Student: This target's surface sets a mixed problem. Leucines, phenylalanines and a proline ask for greasy partners, while glutamates, aspartates and arginines crowd around them and punish a misplaced charge. How does one small binder satisfy both? The target is a type II toxin-antitoxin system death-on-curing family toxin from an Acidobacteriota bacterium.
Target sequence: MAEFSYVTVAEAMEMHRLLIDEFGGMHGLRDRGLLEAAIYRPQNGYYDDLIHEAAALMESMAKNHAFLDGNKRISFAVTDTFLRLNGQYLEVEPLTAHQFITNAIGKREFRVRQIREWLSGIAQPVRE
Starting binder sequence: MSFFRRLRRRRRSSSSGESESLQILRDQIEVFEYVKKKFLKKYGLEDSELTPNIEKHTKKAREEFKNNPDDAVEVLVMKTLLLFKD

Tutor: We can go mutation by mutation, always against the best design so far, the parent sequence. Every gain, loss or tie here is a computed estimate, as are the structures; nothing has been measured. The binder mainly uses helix 2 (from about residue 20), helix 4 (around 55 to 62), helix 5 (about 69 to 83) and the tail after it.

Student: I only have budget for variants that improve binding. Does trial 1 qualify? It combines Leu25→Gln and Glu33→Asp on helix 2 with Phe84→Trp in the tail.

Tutor: It doesn't; predicted binding drops sharply. In the parent sequence, Leu25 lies against the target's Met15, Leu18 and Leu19, and Glu33 sits near the target's Glu22, an unfavorable pairing of like charges. Phe84 only grazes the target's Arg73. The variant has no trustworthy predicted pose, so there are no new contacts to read. Polar Gln probably suits that greasy patch poorly, and Asp33 keeps the wrong charge, but the three can't be separated.

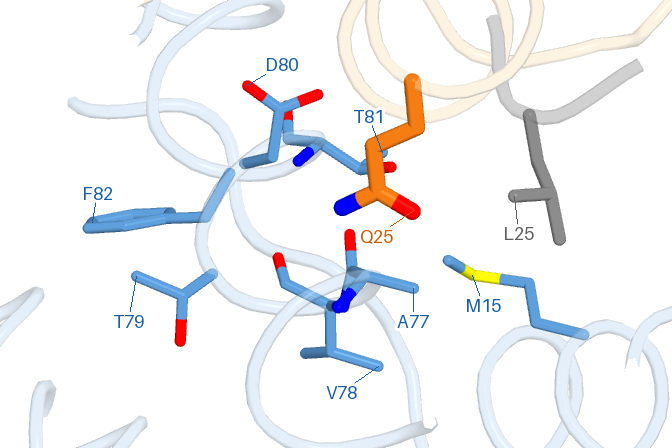
Leu25→Gln laid onto the earlier design's pose, near target residues Met15, Asp80 and Thr81, with the old side chain gray, the new one orange and the target's residues blue. These views use one predicted model apiece and draw its polar contacts as dashes; the discussion ignores those that don't recur across predictions.

Student: How would you describe the impact on binding of trial 2: Glu33→Arg, Phe84→Leu and Lys85→Val?

Tutor: Positive, most likely, so all three mutations carry forward. Arg33 now forms a salt bridge with the target's Glu22, where Glu33 had faced it with the same charge. Leu84 packs against the target's Phe23 and Arg73, while residue 85, which had only brushed the target's Lys72, loses steady contact. The charge reversal is a plausible reason, though the binder also shifts and the credit stays shared.

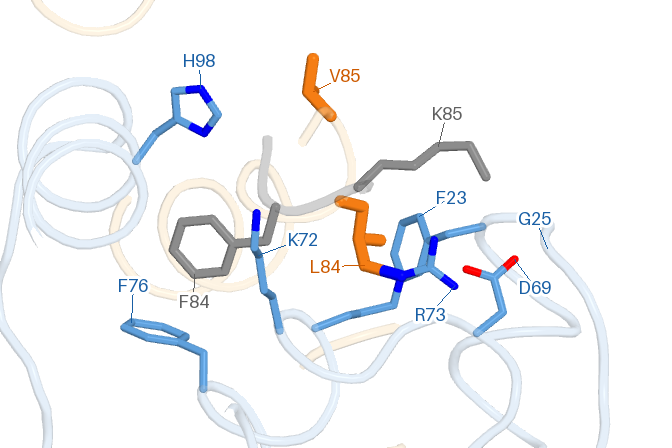
Phe84→Leu and Lys85→Val near target residues Phe23, Lys72 and Arg73.

Student: Is the trial 3 variant a stronger binder than the parent sequence? It has Leu22→Phe, Ile24→Leu and Gln28→Lys, all on helix 2.

Tutor: No, much weaker by prediction. Leu22 had touched the target's Glu11 and Glu14, Ile24 had packed on Thr81, Arg84 and Leu85, and Gln28 had skimmed Asp80 and Arg84. No dependable pose replaces that, so the contacts can't say which mutation hurts. Even swapping one greasy side chain for another is not automatically safe.

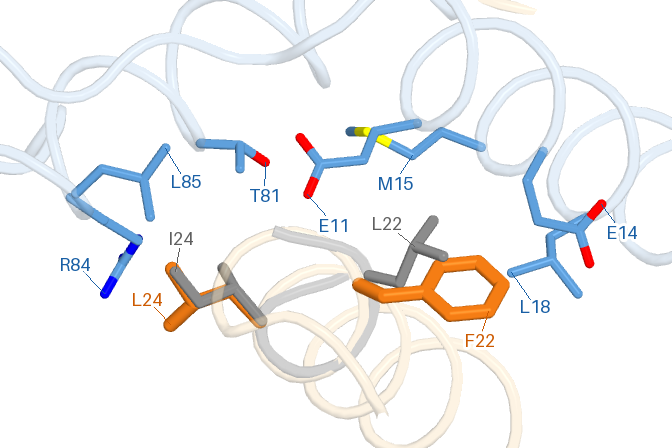
Leu22→Phe and Ile24→Leu near target residues Glu11, Glu14, Arg84 and Leu85.

Student: Would trial 4, with Leu22→Glu, Lys79→Arg and Asp86→Lys, likely compromise the hold of the binder on the target?

Tutor: Yes, severely, according to the prediction. Leu22 neighbors the target's Glu11 and Glu14, so Glu22 on the binder would probably meet like charge. Lys79 on helix 5 had lain along the target's Val92, Glu93 and Pro94, and Asp86 had lightly touched Lys72 and His98. Again the model offers no reliable pose, and the blame can't be divided.

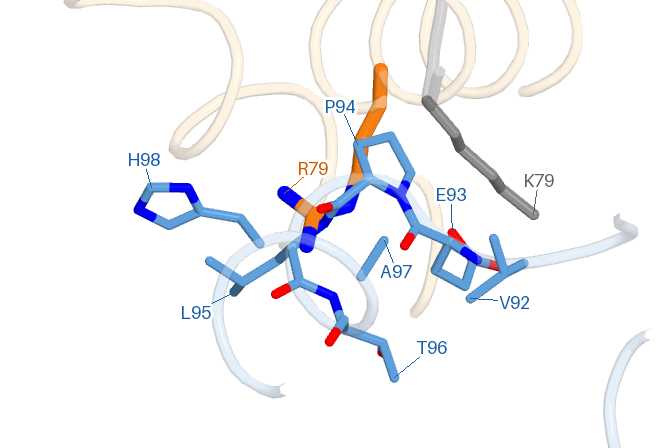
Lys79→Arg laid onto the earlier design's pose, near target residues Val92, Glu93 and Pro94.

Student: Does trial 5 qualify as an improvement? It is Lys79→Met alone.

Tutor: It qualifies; predicted binding rises by a large margin, and Met79 joins the parent sequence. Met79 keeps to the target's Pro94 and gives up Val92 and Glu93. An uncharged, greasy side chain probably suits that proline better. The binder also resettles: its Lys36 pairs with the target's Glu22, its Glu74 with Arg84, and its Val73 reaches Tyr89.

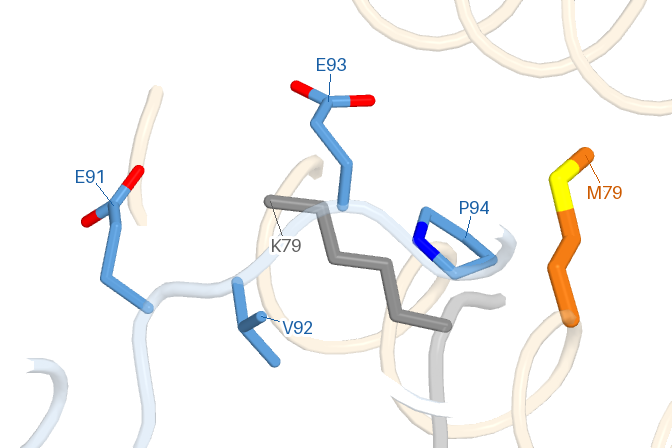
Lys79→Met near target residues Glu91, Val92, Glu93 and Pro94.

Student: What is the likely impact of trial 6: Leu81→Tyr and Leu83→Arg on helix 5, plus Val85→Ala in the tail?

Tutor: Negative, most likely. Leu81 packs on the target's Phe23, Arg73, Phe76 and Ala77, and its backbone hydrogen-bonds to Arg73. Tyr81 still finds greasy neighbors, but that hydrogen bond goes, as do those from the backbones of Leu82 and Leu84. Arg83 keeps the target's His98 but loses Pro94, while residue 85 matters little in either form. Larger or charged side chains probably disturb this snug stretch.

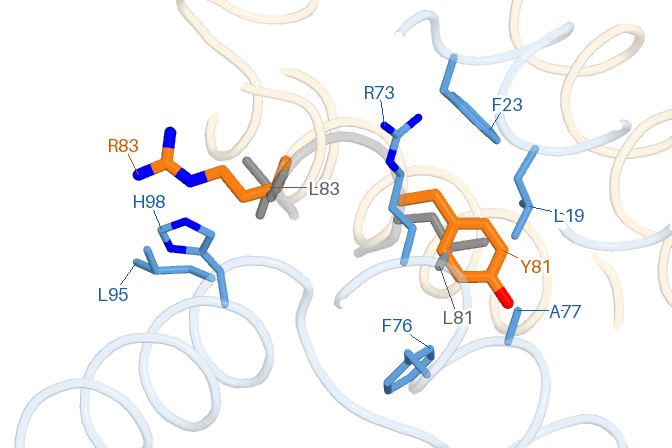
Leu81→Tyr and Leu83→Arg near target residues Phe23, Arg73, Phe76 and His98.

Student: Is trial 7 stronger than the parent sequence? It joins Leu25→Ala, Val73→Phe and Leu81→Ile.

Tutor: No, far weaker by prediction. Ala25 reaches only the target's Met15, losing Leu18 and Leu19. Phe73 drops Val73's contacts with Tyr89 and Glu91. Ile81 keeps Phe76 alone and loses the backbone hydrogen bond to Arg73. Lost greasy contact is the likely theme, with no single culprit identified.

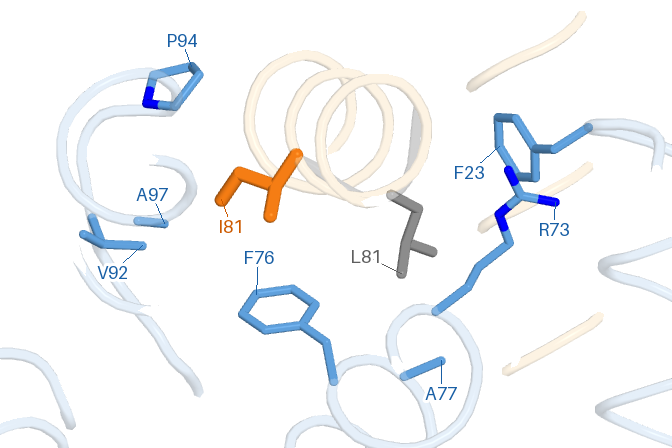
Leu81→Ile near target residues Phe23, Arg73, Phe76 and Ala77.

Student: Would trial 8 weaken the hold? Ser19→Arg sits just before helix 2, and Phe32→Asp sits on it.

Tutor: Yes, the predicted loss is large. Arg19 still touches the target's Glu11 but without Ser19's hydrogen bond. Phe32 had packed on the target's Phe23; Asp32 still touches it, yet now lies close to Glu22. Putting an acid beside an acid is a likely problem, though the two mutations were not tested apart.

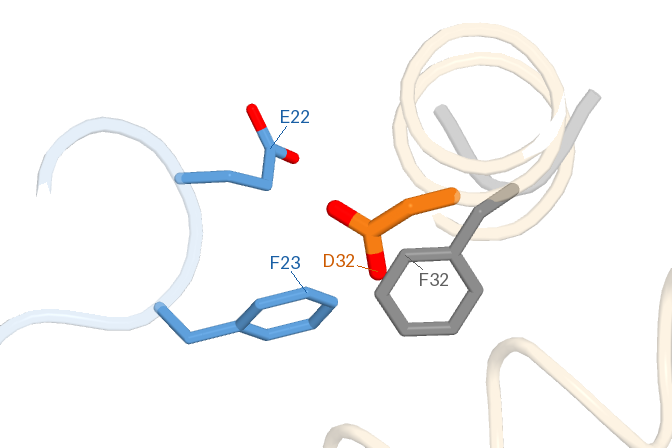
Phe32→Asp near target residues Glu22 and Phe23.

Student: Is trial 9 worth my budget? It changes only the last residue, Asp86→Ser.

Tutor: It isn't; predicted binding goes down. Asp86's side chain hydrogen-bonds to the target's backbone at Gly70, Asn71 and Lys72, despite having Asp69 nearby. Ser86 makes no steady contact. Its shorter, uncharged side chain probably can't replace those bonds. The Lys36 salt bridge to the target's Glu22 also disappears.

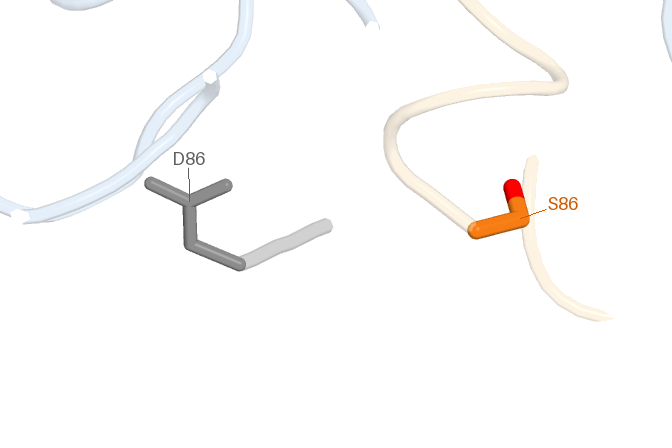
Asp86→Ser with the old binder laid onto the new pose; no target residue is close enough to be drawn.

Student: How would you describe trial 10, Arg62→Lys on helix 4 with Val77→Ile on helix 5?

Tutor: Positive, most likely, and both mutations are kept. Lys62 preserves the salt bridge to the target's Glu93. Ile77 still touches Asp80 and adds Phe76, so slightly more greasy surface may help. The pair was tested together, so that remains a suggestion.

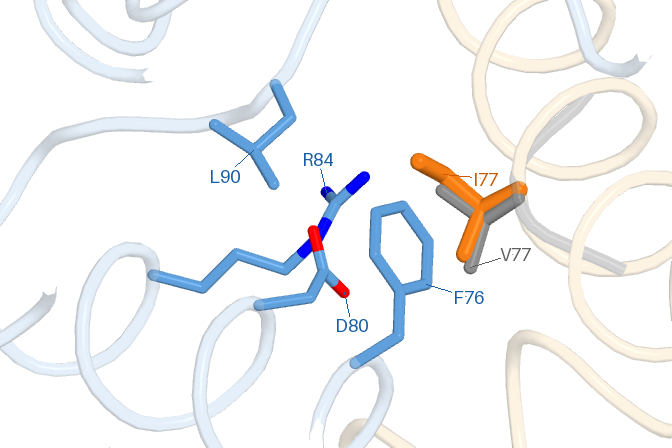
Val77→Ile near target residues Phe76, Asp80, Arg84 and Leu90.

Student: Is trial 11 a stronger binder? It has Phe4→Pro on helix 1 and Leu76→Lys on helix 5.

Tutor: No, much weaker in the prediction. Residue 4 touches no target residue before or after. Lys76 trades the target's Pro94 for Glu93. Meanwhile the binder shifts, and Arg26, Gln28 and Lys36 lose their polar links to the target's Glu14, Asp80 and Glu22. Proline often disrupts helices, so Phe4→Pro may harm the binder's own fold, but the contacts can't prove it.

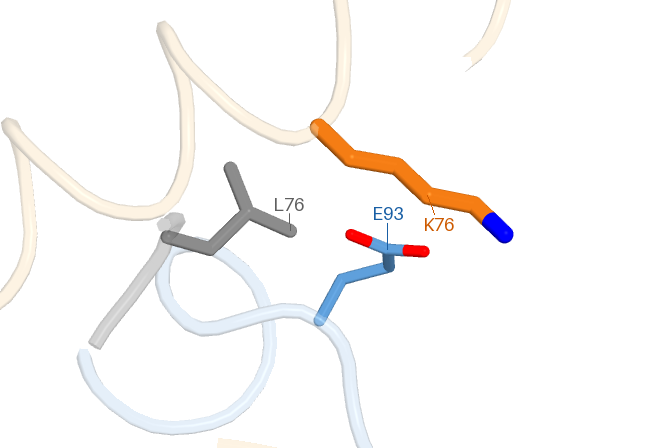
Leu76→Lys with the old binder laid onto the new pose, near target residue Glu93.

Student: Would trial 12 compromise the hold? It has Glu55→Gln and Thr58→Leu on helix 4, and Ile77→Trp on helix 5.

Tutor: Yes, badly, by the model's estimate. Oddly, the mutated positions keep their neighbors: Gln55 packs on the target's Leu95, Leu58 on Pro94, and Trp77 on Phe76 and Asp80. The losses lie elsewhere, including Lys36's salt bridge to Glu22. Trp77's bulk may push things apart, but the contacts don't really explain so large a drop.

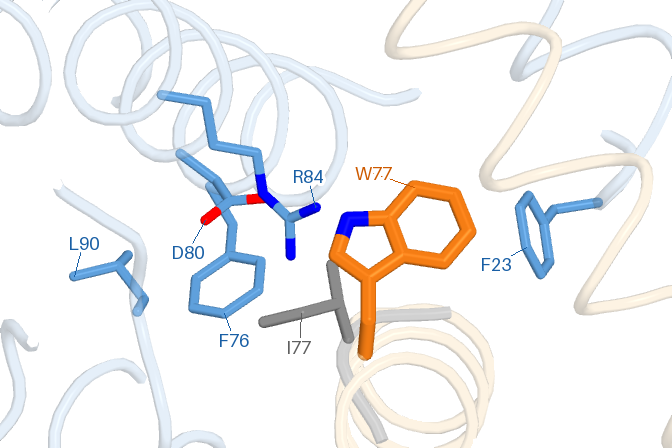
Ile77→Trp near target residues Phe23, Phe76, Asp80 and Arg84.

Student: Does Leu83→Ser, alone in trial 13, qualify?

Tutor: It doesn't; predicted binding falls steeply. Leu83 packs on the target's Pro94, Leu95 and His98. Ser83 retains only a backbone hydrogen bond to His98. A small polar side chain probably cannot fill that greasy spot, and this time no other mutation shares the blame.

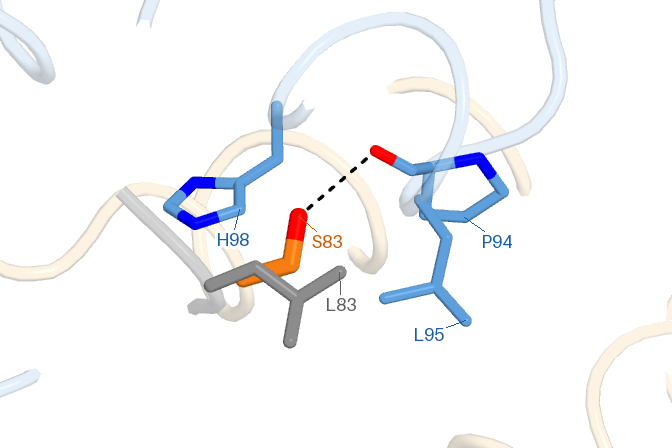
Leu83→Ser near target residues Pro94, Leu95 and His98.

Student: What about the impact of trial 14, Ser21→Pro at the start of helix 2 with Leu81→Ala?

Tutor: Strongly negative, most likely. Pro21 gives up Ser21's hydrogen bond to the target's Glu11 but gains packing on Val7 and Leu85. Ala81 keeps only Phe23, losing Arg73, Phe76, Ala77 and the backbone hydrogen bond. The shrunken side chain at 81 looks the likelier problem, but this pair alone can't settle it.

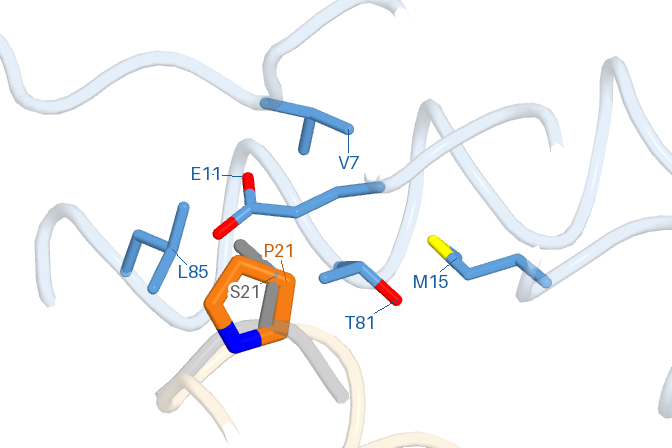
Ser21→Pro near target residues Val7, Glu11 and Leu85.

Student: Is trial 15 stronger than the parent sequence? It brings back Ser21→Pro and Leu76→Lys, now with Glu74→Ala.

Tutor: Yes, stronger by prediction, and all three mutations carry forward. Pro21 packs on the target's Glu11, Thr81 and Leu85. Lys76 pairs with Glu91 and Glu93 while still touching Pro94, so its positive charge probably fits here. Ala74 gives up a salt bridge to Arg84, yet the set still gains. Neither Pro21 nor Lys76, then, is ruled out by its earlier failure in other company.

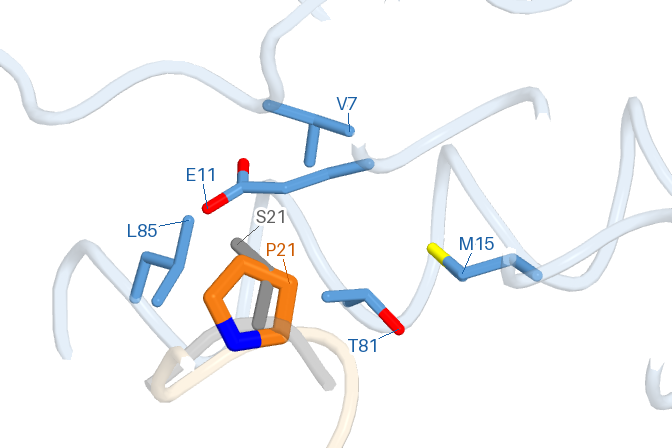
Ser21→Pro near target residues Glu11, Thr81 and Leu85.

Student: Would Met78→Ala, the only mutation in trial 16, compromise the hold?

Tutor: Yes, it likely would. Met78 packs on the target's Phe23, and Ala78 only just reaches it. A few contacts appear elsewhere, such as Leu81 with Leu19, but they don't compensate in the prediction. The smaller side chain probably leaves Phe23 poorly covered.

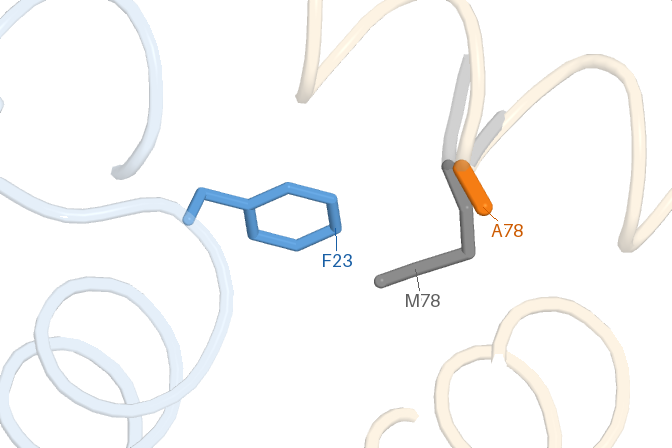
Met78→Ala near target residue Phe23.

Student: Does trial 17 earn a place? It pairs Ile54→Ala on helix 4 with Leu81→Ala.

Tutor: It doesn't; predicted binding falls a long way. Ala54 loses the target's Leu95, and Ala81 loses all its steady contacts. Asp70's salt bridge to the target's Arg127 goes too. Lost greasy surface is the likely cause, shared between the two positions.

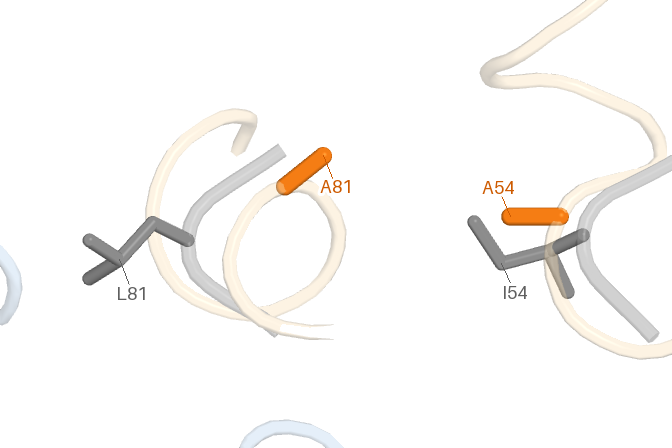
Leu81→Ala and Ile54→Ala with the old binder laid onto the new pose; no target residue is close enough to be drawn.

Student: So which sequence stands at the end?

Tutor: The one from trial 15, predicted to bind far better than the starting design.
Final binder sequence: MSFFRRLRRRRRSSSSGESEPLQILRDQIEVFRYVKKKFLKKYGLEDSELTPNIEKHTKKAKEEFKNNPDDAVAVKIMMTLLLLVD

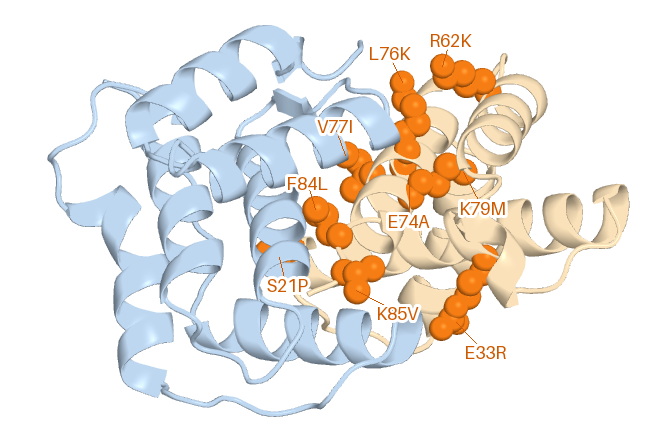
The whole final complex, target pale blue and binder pale orange, with the side chains that differ from the start as orange spheres.

Student: What does this target want from a binder?

Tutor: The predictions favor a greasy core on helix 5. Leu83 against the target's Pro94, Leu95 and His98, Met78 against Phe23, and Met79 against Pro94 have the clearest support, each from a mutation tested alone. Leu81 probably belongs with them: Tyr, Ile and Ala all accompany losses there, though never alone. On helix 2, Leu25 and Phe32 look worth keeping, with the same caution.

Around that core, charge should be matched. Positive side chains suit the target's acids: Arg33 at Glu22, Lys62 at Glu93, and Lys76 at Glu91 and Glu93. These come from grouped mutations, so their individual shares are unknown. Asp86 is better supported, since replacing it alone costs predicted binding.

What to avoid is polar or shrunken side chains in the greasy core, and acids facing Glu11, Glu14 or Glu22. Be wary, too, of bulk at position 77, where Ile appears in a gain and Trp in a loss, both in company.